Mutating a minibinder against a Marsarchaeota BFN domain

The target was a BFN domain-containing protein from Candidatus Marsarchaeota: MGVLGVYKVNSGNSSDDVVFLVDESNQFVLPIFIGPNEAMSIQLALEGIKTERPITHDLIVNLLDELHVELEKVTIDGIIKNTYIATLYLRDLKADRLIKVDARPSDSIAIALRTGTQIYANSSLKEQMIPKSSLKLPEKDQGEKDDDDIINSPYGV

The starting design was a 63-residue minibinder: SEESEEERRERRRYLLRYLMNFVRMYKAAGSEEDKEYYRRKIEAMLELLKDIDEEEIEELMRQ

Structure prediction before any mutation:
Amino acid sequence: MGVLGVYKVNSGNSSDDVVFLVDESNQFVLPIFIGPNEAMSIQLALEGIKTERPITHDLIVNLLDELHVELEKVTIDGIIKNTYIATLYLRDLKADRLIKVDARPSDSIAIALRTGTQIYANSSLKEQMIPKSSLKLPEKDQGEKDDDDIINSPYGV
Amino acid sequence: SEESEEERRERRRYLLRYLMNFVRMYKAAGSEEDKEYYRRKIEAMLELLKDIDEEEIEELMRQ
Repeated sequence: MGVLGVYKVNSGNSSDDVVFLVDESNQFVLPIFIGPNEAMSIQLALEGIKTERPITHDLIVNLLDELHVELEKVTIDGIIKNTYIATLYLRDLKADRLIKVDARPSDSIAIALRTGTQIYANSSLKEQMIPKSSLKLPEKDQGEKDDDDIINSPYGV
Repeated sequence: SEESEEERRERRRYLLRYLMNFVRMYKAAGSEEDKEYYRRKIEAMLELLKDIDEEEIEELMRQ
């Protein structure tokens, strides 16, 4: 799974934030509702923006680095009562030991983007996936224009 | 590009299946706060997705 983007939807006096994970075929997406703070964190990581002081997800990555722990992968494991669950797979480099940590998908995605770590989705989540072609692709908060800009990026699309 | 009728039908099945998860939670909600939460999620997805029969979804919410 890659991260297609984060999208804010306004309706009257409220708003919602959604992250879309895209499959390897670039044909299906997994929509995940997230909080506004987590949406901002994911967007900062997507744009490569570093703040003057580390935000929470930056702090977590710094702690892992200082402890010689590597994030090997993230999995989105399933959905229970419309709540997605995720797992961080951490490698203690000194002990060569695998550590699994339960996490929110939003935090897992935010950390994975900062560490360049692959995100996987359990095959049971195929029922939660929708065609990418079904998206209207509304304007992103941070100035996303359209898929042509992403596809035509000099950095690997 | 020209989409086949089978591809359109399959896309509509994916979208309906996805949205029904929220519709079921909306109908089962025990408080107005929870009902409003799920209504907003349905409305948010209706804003982000094309080729949805919004009237059909609203009718399912009323049942």

The site on the target combined strand residues, including V9, D16, F20, P31 and F33, with a stretch of helix and loop from E127 to K136. The binder's first helix lay mainly along that stretch, its second covered the strands, and the following loop met target S133, S134 and K136. All structures and binding effects described here were computed, and none was measured.

The first mutant, Y38->K/K41->D/E43->L, ranked far lower than the start. It could not be placed reliably on the target. In the second helix, binder K41 had formed a salt bridge with target D16 and rested against F33, while binder Y38 and E43 only grazed the surface. Aspartate at 41 probably set like charges against each other, although the other mutations may have contributed.

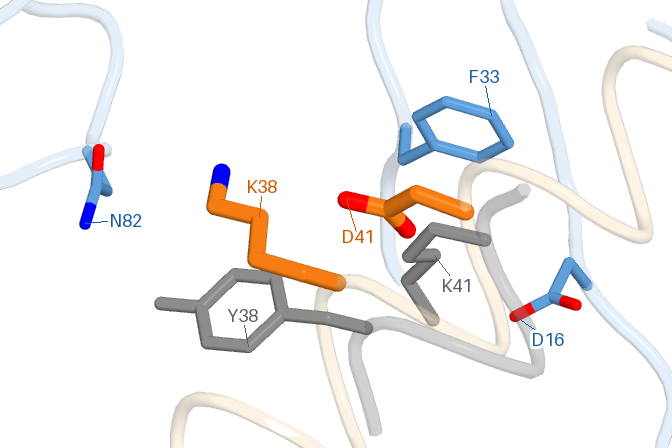
K41->D and Y38->K near target D16, F33 and N82, with old side chains in gray, new ones in orange and target residues in blue. The close-ups each come from a single predicted structure, whose polar contacts are dashed; the text counts only contacts that most of the models share.

N21->Q left predicted binding about the same. Both amides hydrogen bonded from the first helix to target Q128, so the extra length made little apparent difference. The starting design was kept.

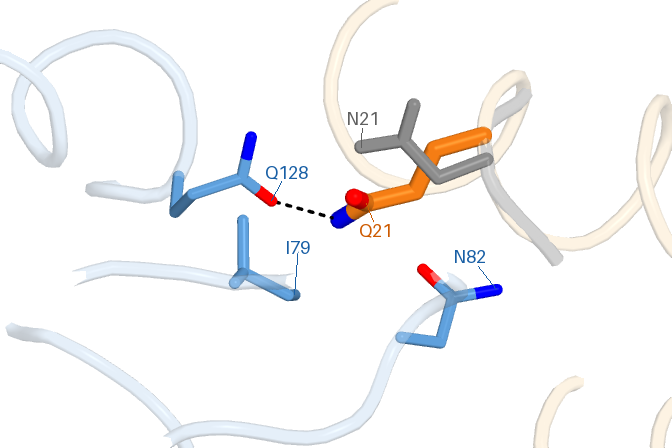
N21->Q with target I79, N82 and Q128.

L15->E/K41->R/E47->K was predicted to improve binding. Binder L15 had leaned on target I130 and S134, and the glutamate gave up I130 but accepted a hydrogen bond from S134. Binder R41 preserved the D16 salt bridge and the F33 contact. Binder K47 stayed against target V9 and added a hydrogen bond to the N10 backbone, which a lysine can donate and a charged glutamate cannot. Elsewhere, binder R11 and K50 gained contact with target S133, while binder L48 lost V18. The new hydrogen bonds may explain the gain, but no mutation was isolated. All three went into the best design so far.

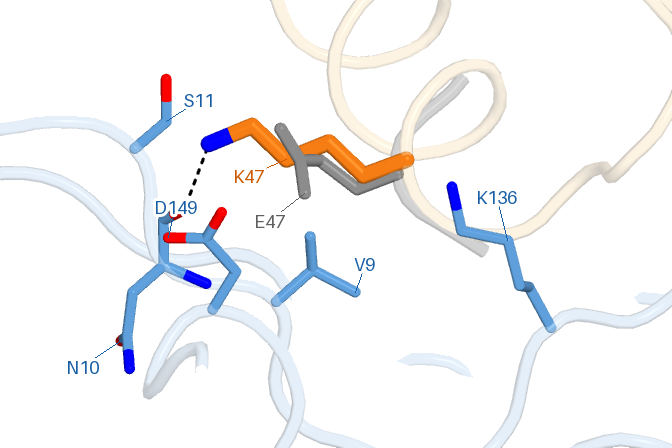
E47->K with target V9, N10, S11, K136 and D149.

E15->D/N21->T/R40->K ranked lower than that design. The shorter acid at binder position 15 still hydrogen bonded to target S134 but no longer nestled against it. Binder T21 engaged target Q128, which N21 had by now only brushed. Binder K40, however, lost arginine's salt bridge to target D16 and its hydrogen bond to the S15 backbone. Lysine lacks the broad guanidinium group that can serve several partners, which makes this a plausible source of the drop.

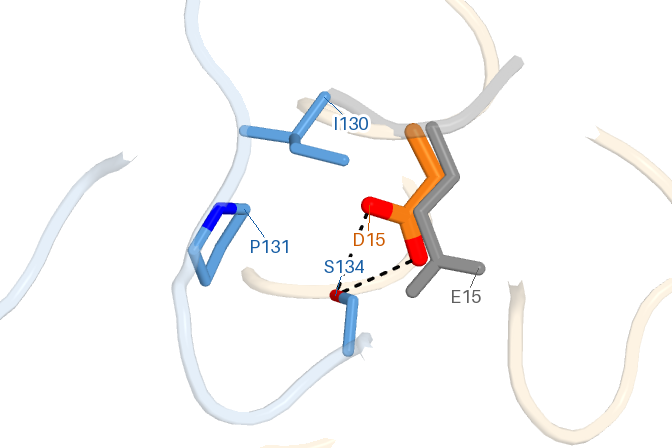
E15->D with target I130, P131 and S134.

A large loss of binding was predicted for R17->K/M45->D/K50->E, and no dependable complex emerged. Binder R17 had lain against target E127, M45 against P31 and F33, and K50 along S133 to L135. Aspartate at 45 would put a charge on a hydrophobic patch, and glutamate at 50 reversed the charge of a well-connected loop residue. Either could have been costly.

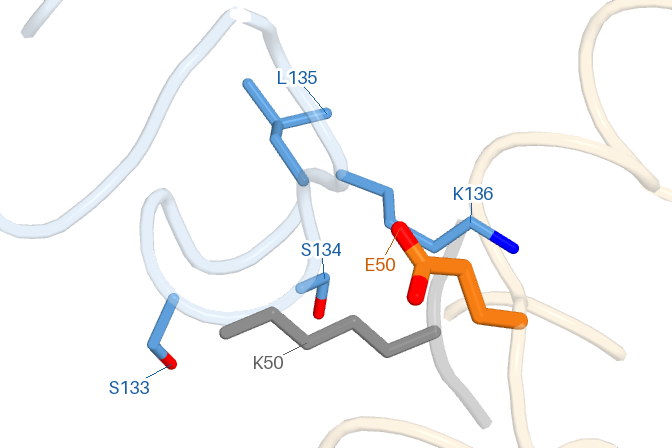
K50->E, laid onto the earlier design's pose, with target S133, S134, L135 and K136.

E15->R on its own ranked far lower, leaving the binding mode uncertain. Binder E15 had accepted a hydrogen bond from target S134. Since leucine had also been accommodated here, losing that bond seems an incomplete explanation. Arginine's length or positive charge probably fitted poorly.

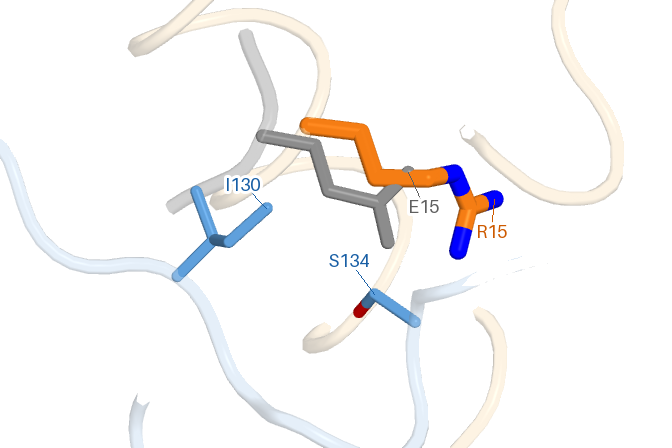
E15->R with target I130 and S134.

N21->Q, tried again on the triple mutant, ranked about level with it. Where binder N21 had only skimmed target Q128, glutamine hydrogen bonded to that residue and to the E127 backbone. Exposed polar groups must give up water to pair with each other, which may be why the bonds brought no clear gain. The mutation was not kept at this stage.

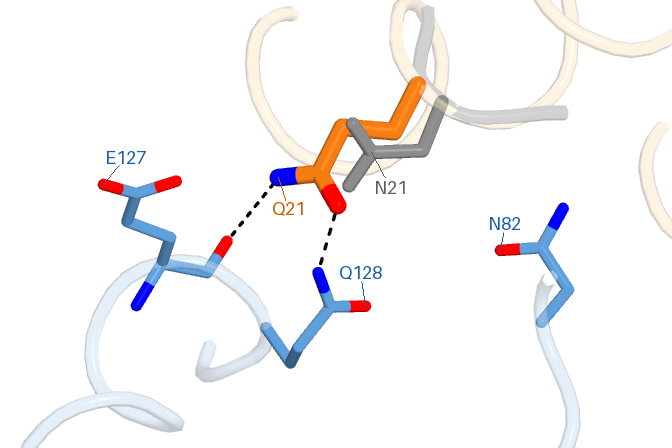
N21->Q with target N82, E127 and Q128.

Predicted binding was also essentially unchanged by Y37->F. Neither ring at this position in the binder's second helix had a lasting contact with the target, so the hydroxyl seemed dispensable. Tyrosine stayed in place.

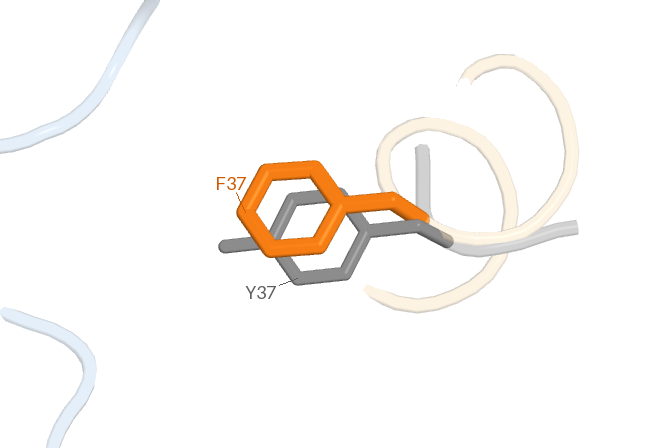
Y37->F, with no target residue close enough to be drawn.

E15->A/R17->L/L48->F was predicted to impair binding. Binder A15 lost the hydrogen bond to target S134, and L17 lost touch with target E127. Binder F48 kept leucine's contacts with target V9 and F20 and also reached Y7, V18 and L137. Binder R11 and E43 picked up hydrogen bonds, but Y14 came away from target F28 and K50 lost its close fit against S133. The losses along the first helix may have outweighed the wider hydrophobic contact, so phenylalanine itself could not be judged.

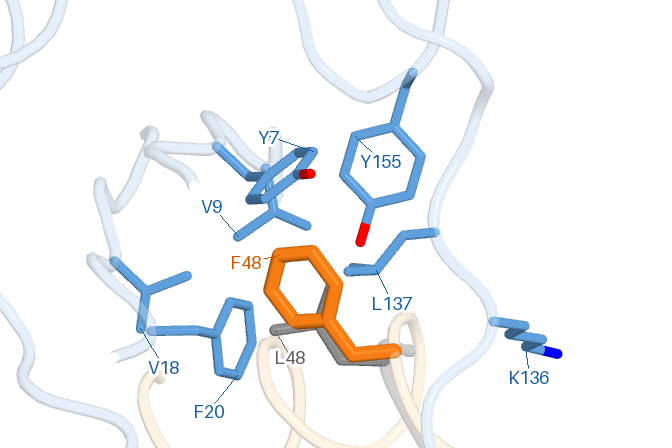
L48->F with target Y7, V9, V18, F20, K136 and L137.

N21->Q/F22->L/Y37->F ranked higher. Binder Q21 again bonded to target E127 and Q128, while the smaller L22 released target F33 and stayed against N82. Binder F37 now lightly brushed target K81 to T83, and Y38 met K81. Binder R41 traded its salt bridge with target D16 for hydrogen bonds to the side chain and backbone of N82. Because the mutations at 21 and 37 had each been neutral alone, the gain probably came from leucine or from the combination, perhaps by letting the binder settle toward the N82 loop. This became the best design so far.

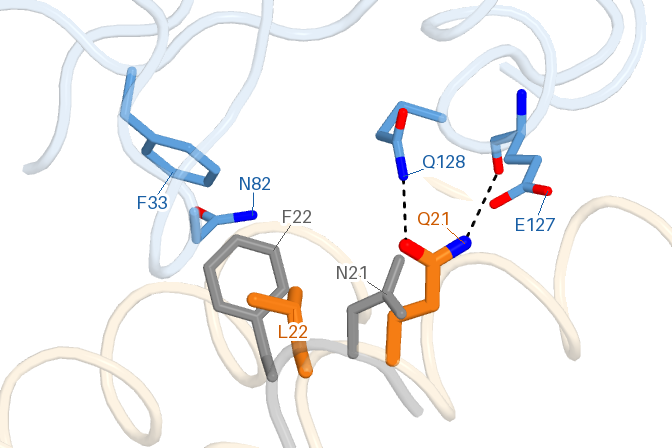
N21->Q and F22->L with target F33, N82, E127 and Q128.

With R11->I/Y14->N/K50->E, the ranking fell far lower and the complex could no longer be modelled with confidence. Binder R11 and Y14 had both rested on target P131, with the tyrosine also meeting F28, and the shorter replacements probably could not cover that surface. Glutamate at binder position 50 had now appeared in two severe losses, though never alone.

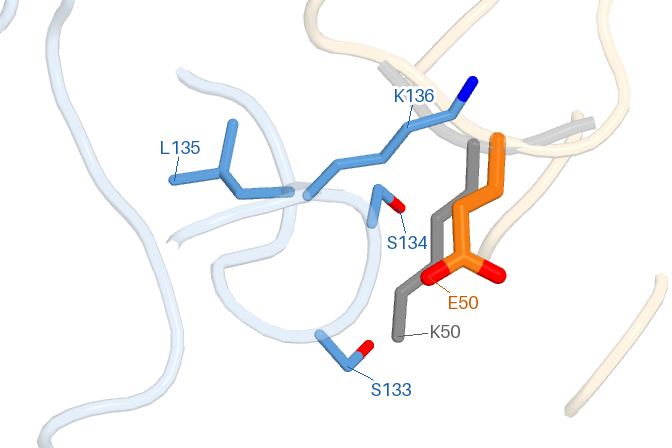
K50->E with target S133, S134, L135 and K136.

R41->W/L48->W/L49->T was predicted to impair binding severely, and yielded no trustworthy placement. Tryptophan at binder position 41 was unlikely to reproduce arginine's bonds to target N82, and at 48 it may have been too bulky beside target V9 and F20. Threonine also shortened binder residue 49, which had touched target S134. The individual costs remained unknown.

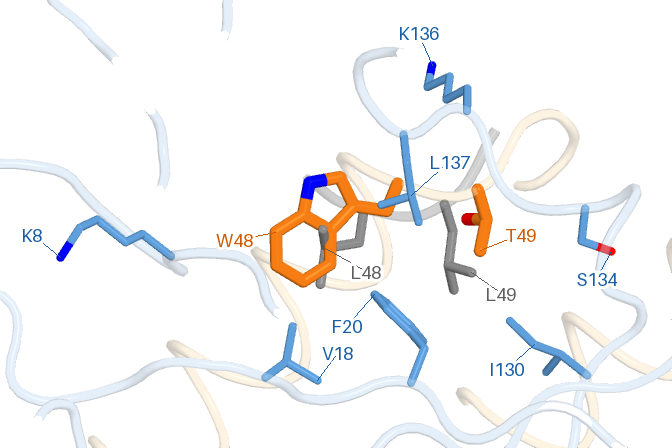
L48->W and L49->T with target K8, V18, F20, I130, S134, K136 and L137.

The conservative mutation R41->K ranked lower. Lysine kept the contact with target F33 and the hydrogen bond to the N82 side chain, but lost the bond to its backbone, and binder Y38 slipped off target K81. With charge unchanged, arginine's advantage here probably lay in its reach and additional donors.

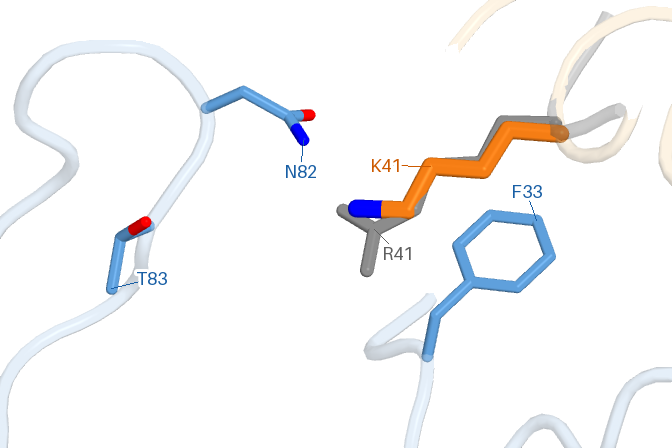
R41->K with target F33, N82 and T83.

Y18->T caused a large drop in predicted binding. The binder's tyrosine had reached from the first helix to target P31, Q128 and I130, whereas threonine offered only a hydrogen bond to the Q128 backbone. Binder R11 also lost target S133 and S134, and Y14 lost F28. The ring therefore seemed both to fill a largely nonpolar space and to seat the helix.

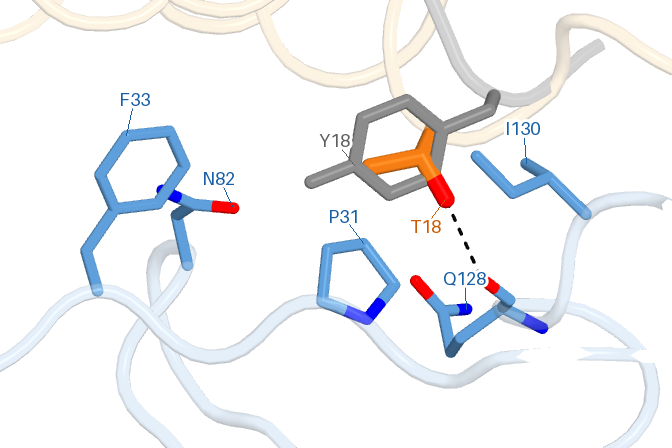
Y18->T with target P31, F33, N82, Q128 and I130.

L48->R ranked far lower, with no convincing bound arrangement. Binder L48 had sat against target V9 and F20 while its backbone hydrogen bonded to that of K136. Arginine could in principle keep the backbone bond, so the likelier problem was a long, charged side chain on a hydrophobic patch.

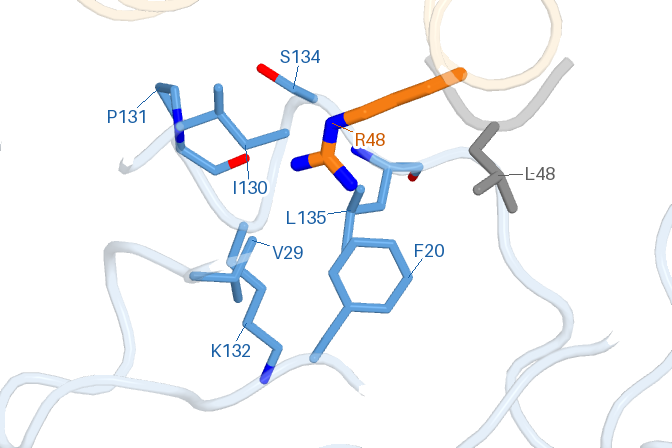
L48->R, laid onto the earlier design's pose, with target F20, V29, I130, P131, K132, S134 and L135.

E3->D was predicted to improve binding and was carried into the best design so far. Neither acid, near the binder's N-terminus, made a persistent target contact. Elsewhere, binder R17 gained a hydrogen bond to the target M129 backbone, binder K47 exchanged its N10 hydrogen bond for close contact with target N10 and S11, and binder R11 lost S134. The contacts did not explain how the mutation helped.

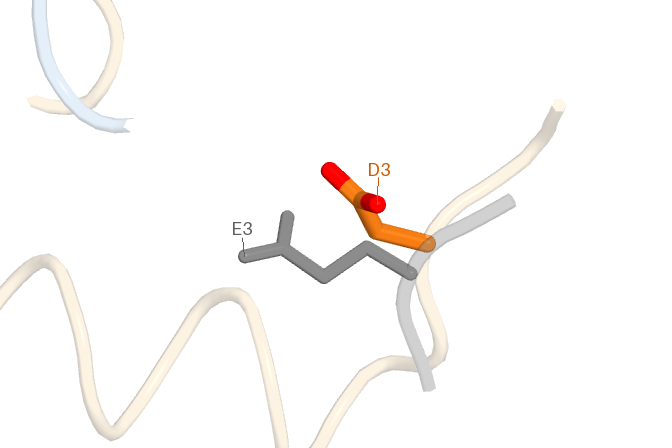
E3->D, with no target residue close enough to be drawn.

D34->E made no appreciable difference to the ranking and was not kept. Aspartate in the binder's second helix had stood clear of the target, and the longer glutamate made only glancing contact with target K81, apparently too little to matter.

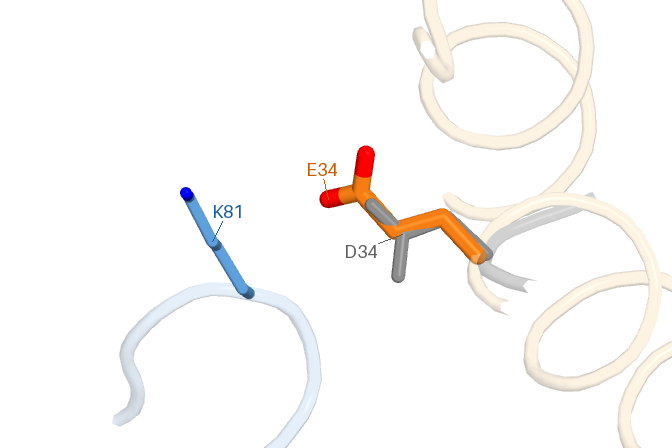
D34->E with target K81.

The best design overall carried E3->D/L15->E/N21->Q/F22->L/Y37->F/K41->R/E47->K. It ranked far higher than the start and had a confidently predicted interface: SEDSEEERRERRRYELRYLMQLVRMYKAAGSEEDKEFYRRRIEAMLKLLKDIDEEEIEELMRQ

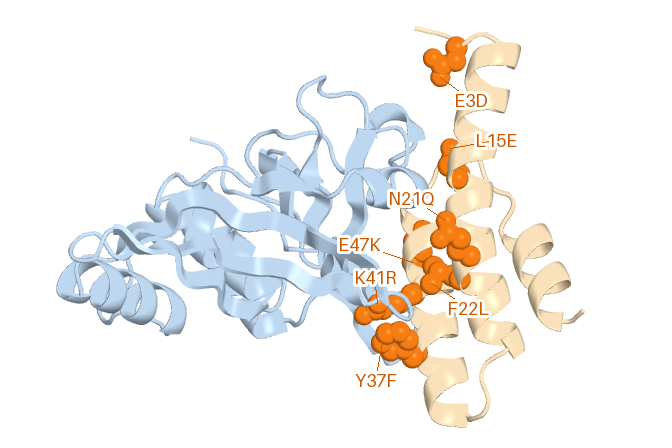
The final complex, with the target in pale blue, the binder in pale orange and the side chains that differ from the start as orange spheres.

For this target, the predictions favored a nonpolar center with well-fitted polar residues around it. The clearest evidence supported a large ring at binder position 18 against target P31 and I130, a hydrophobic residue such as leucine at 48 against target V9 and F20, and arginine at 41 reaching target N82. Evidence from combined mutations also favored keeping binder R11 and Y14 over target P131, M45 over P31 and F33, R17 beside E127, R40 paired with D16, and K50 along the S134 stretch. Binder E15, Q21, L22, F37 and K47 arrived in favorable groups, without individual proof of benefit.

The predictions argued against arginine at binder positions 15 or 48, against shrinking Y18, and against lysine in place of R41. Acids at 41, 45 and 50 and tryptophans at 41 and 48 were suspect, but appeared only alongside other mutations. Extra hydrogen bonds at the rim did not reliably raise the ranking, and the mutants that ranked higher all left binder Y14, Y18, M45 and L48 intact.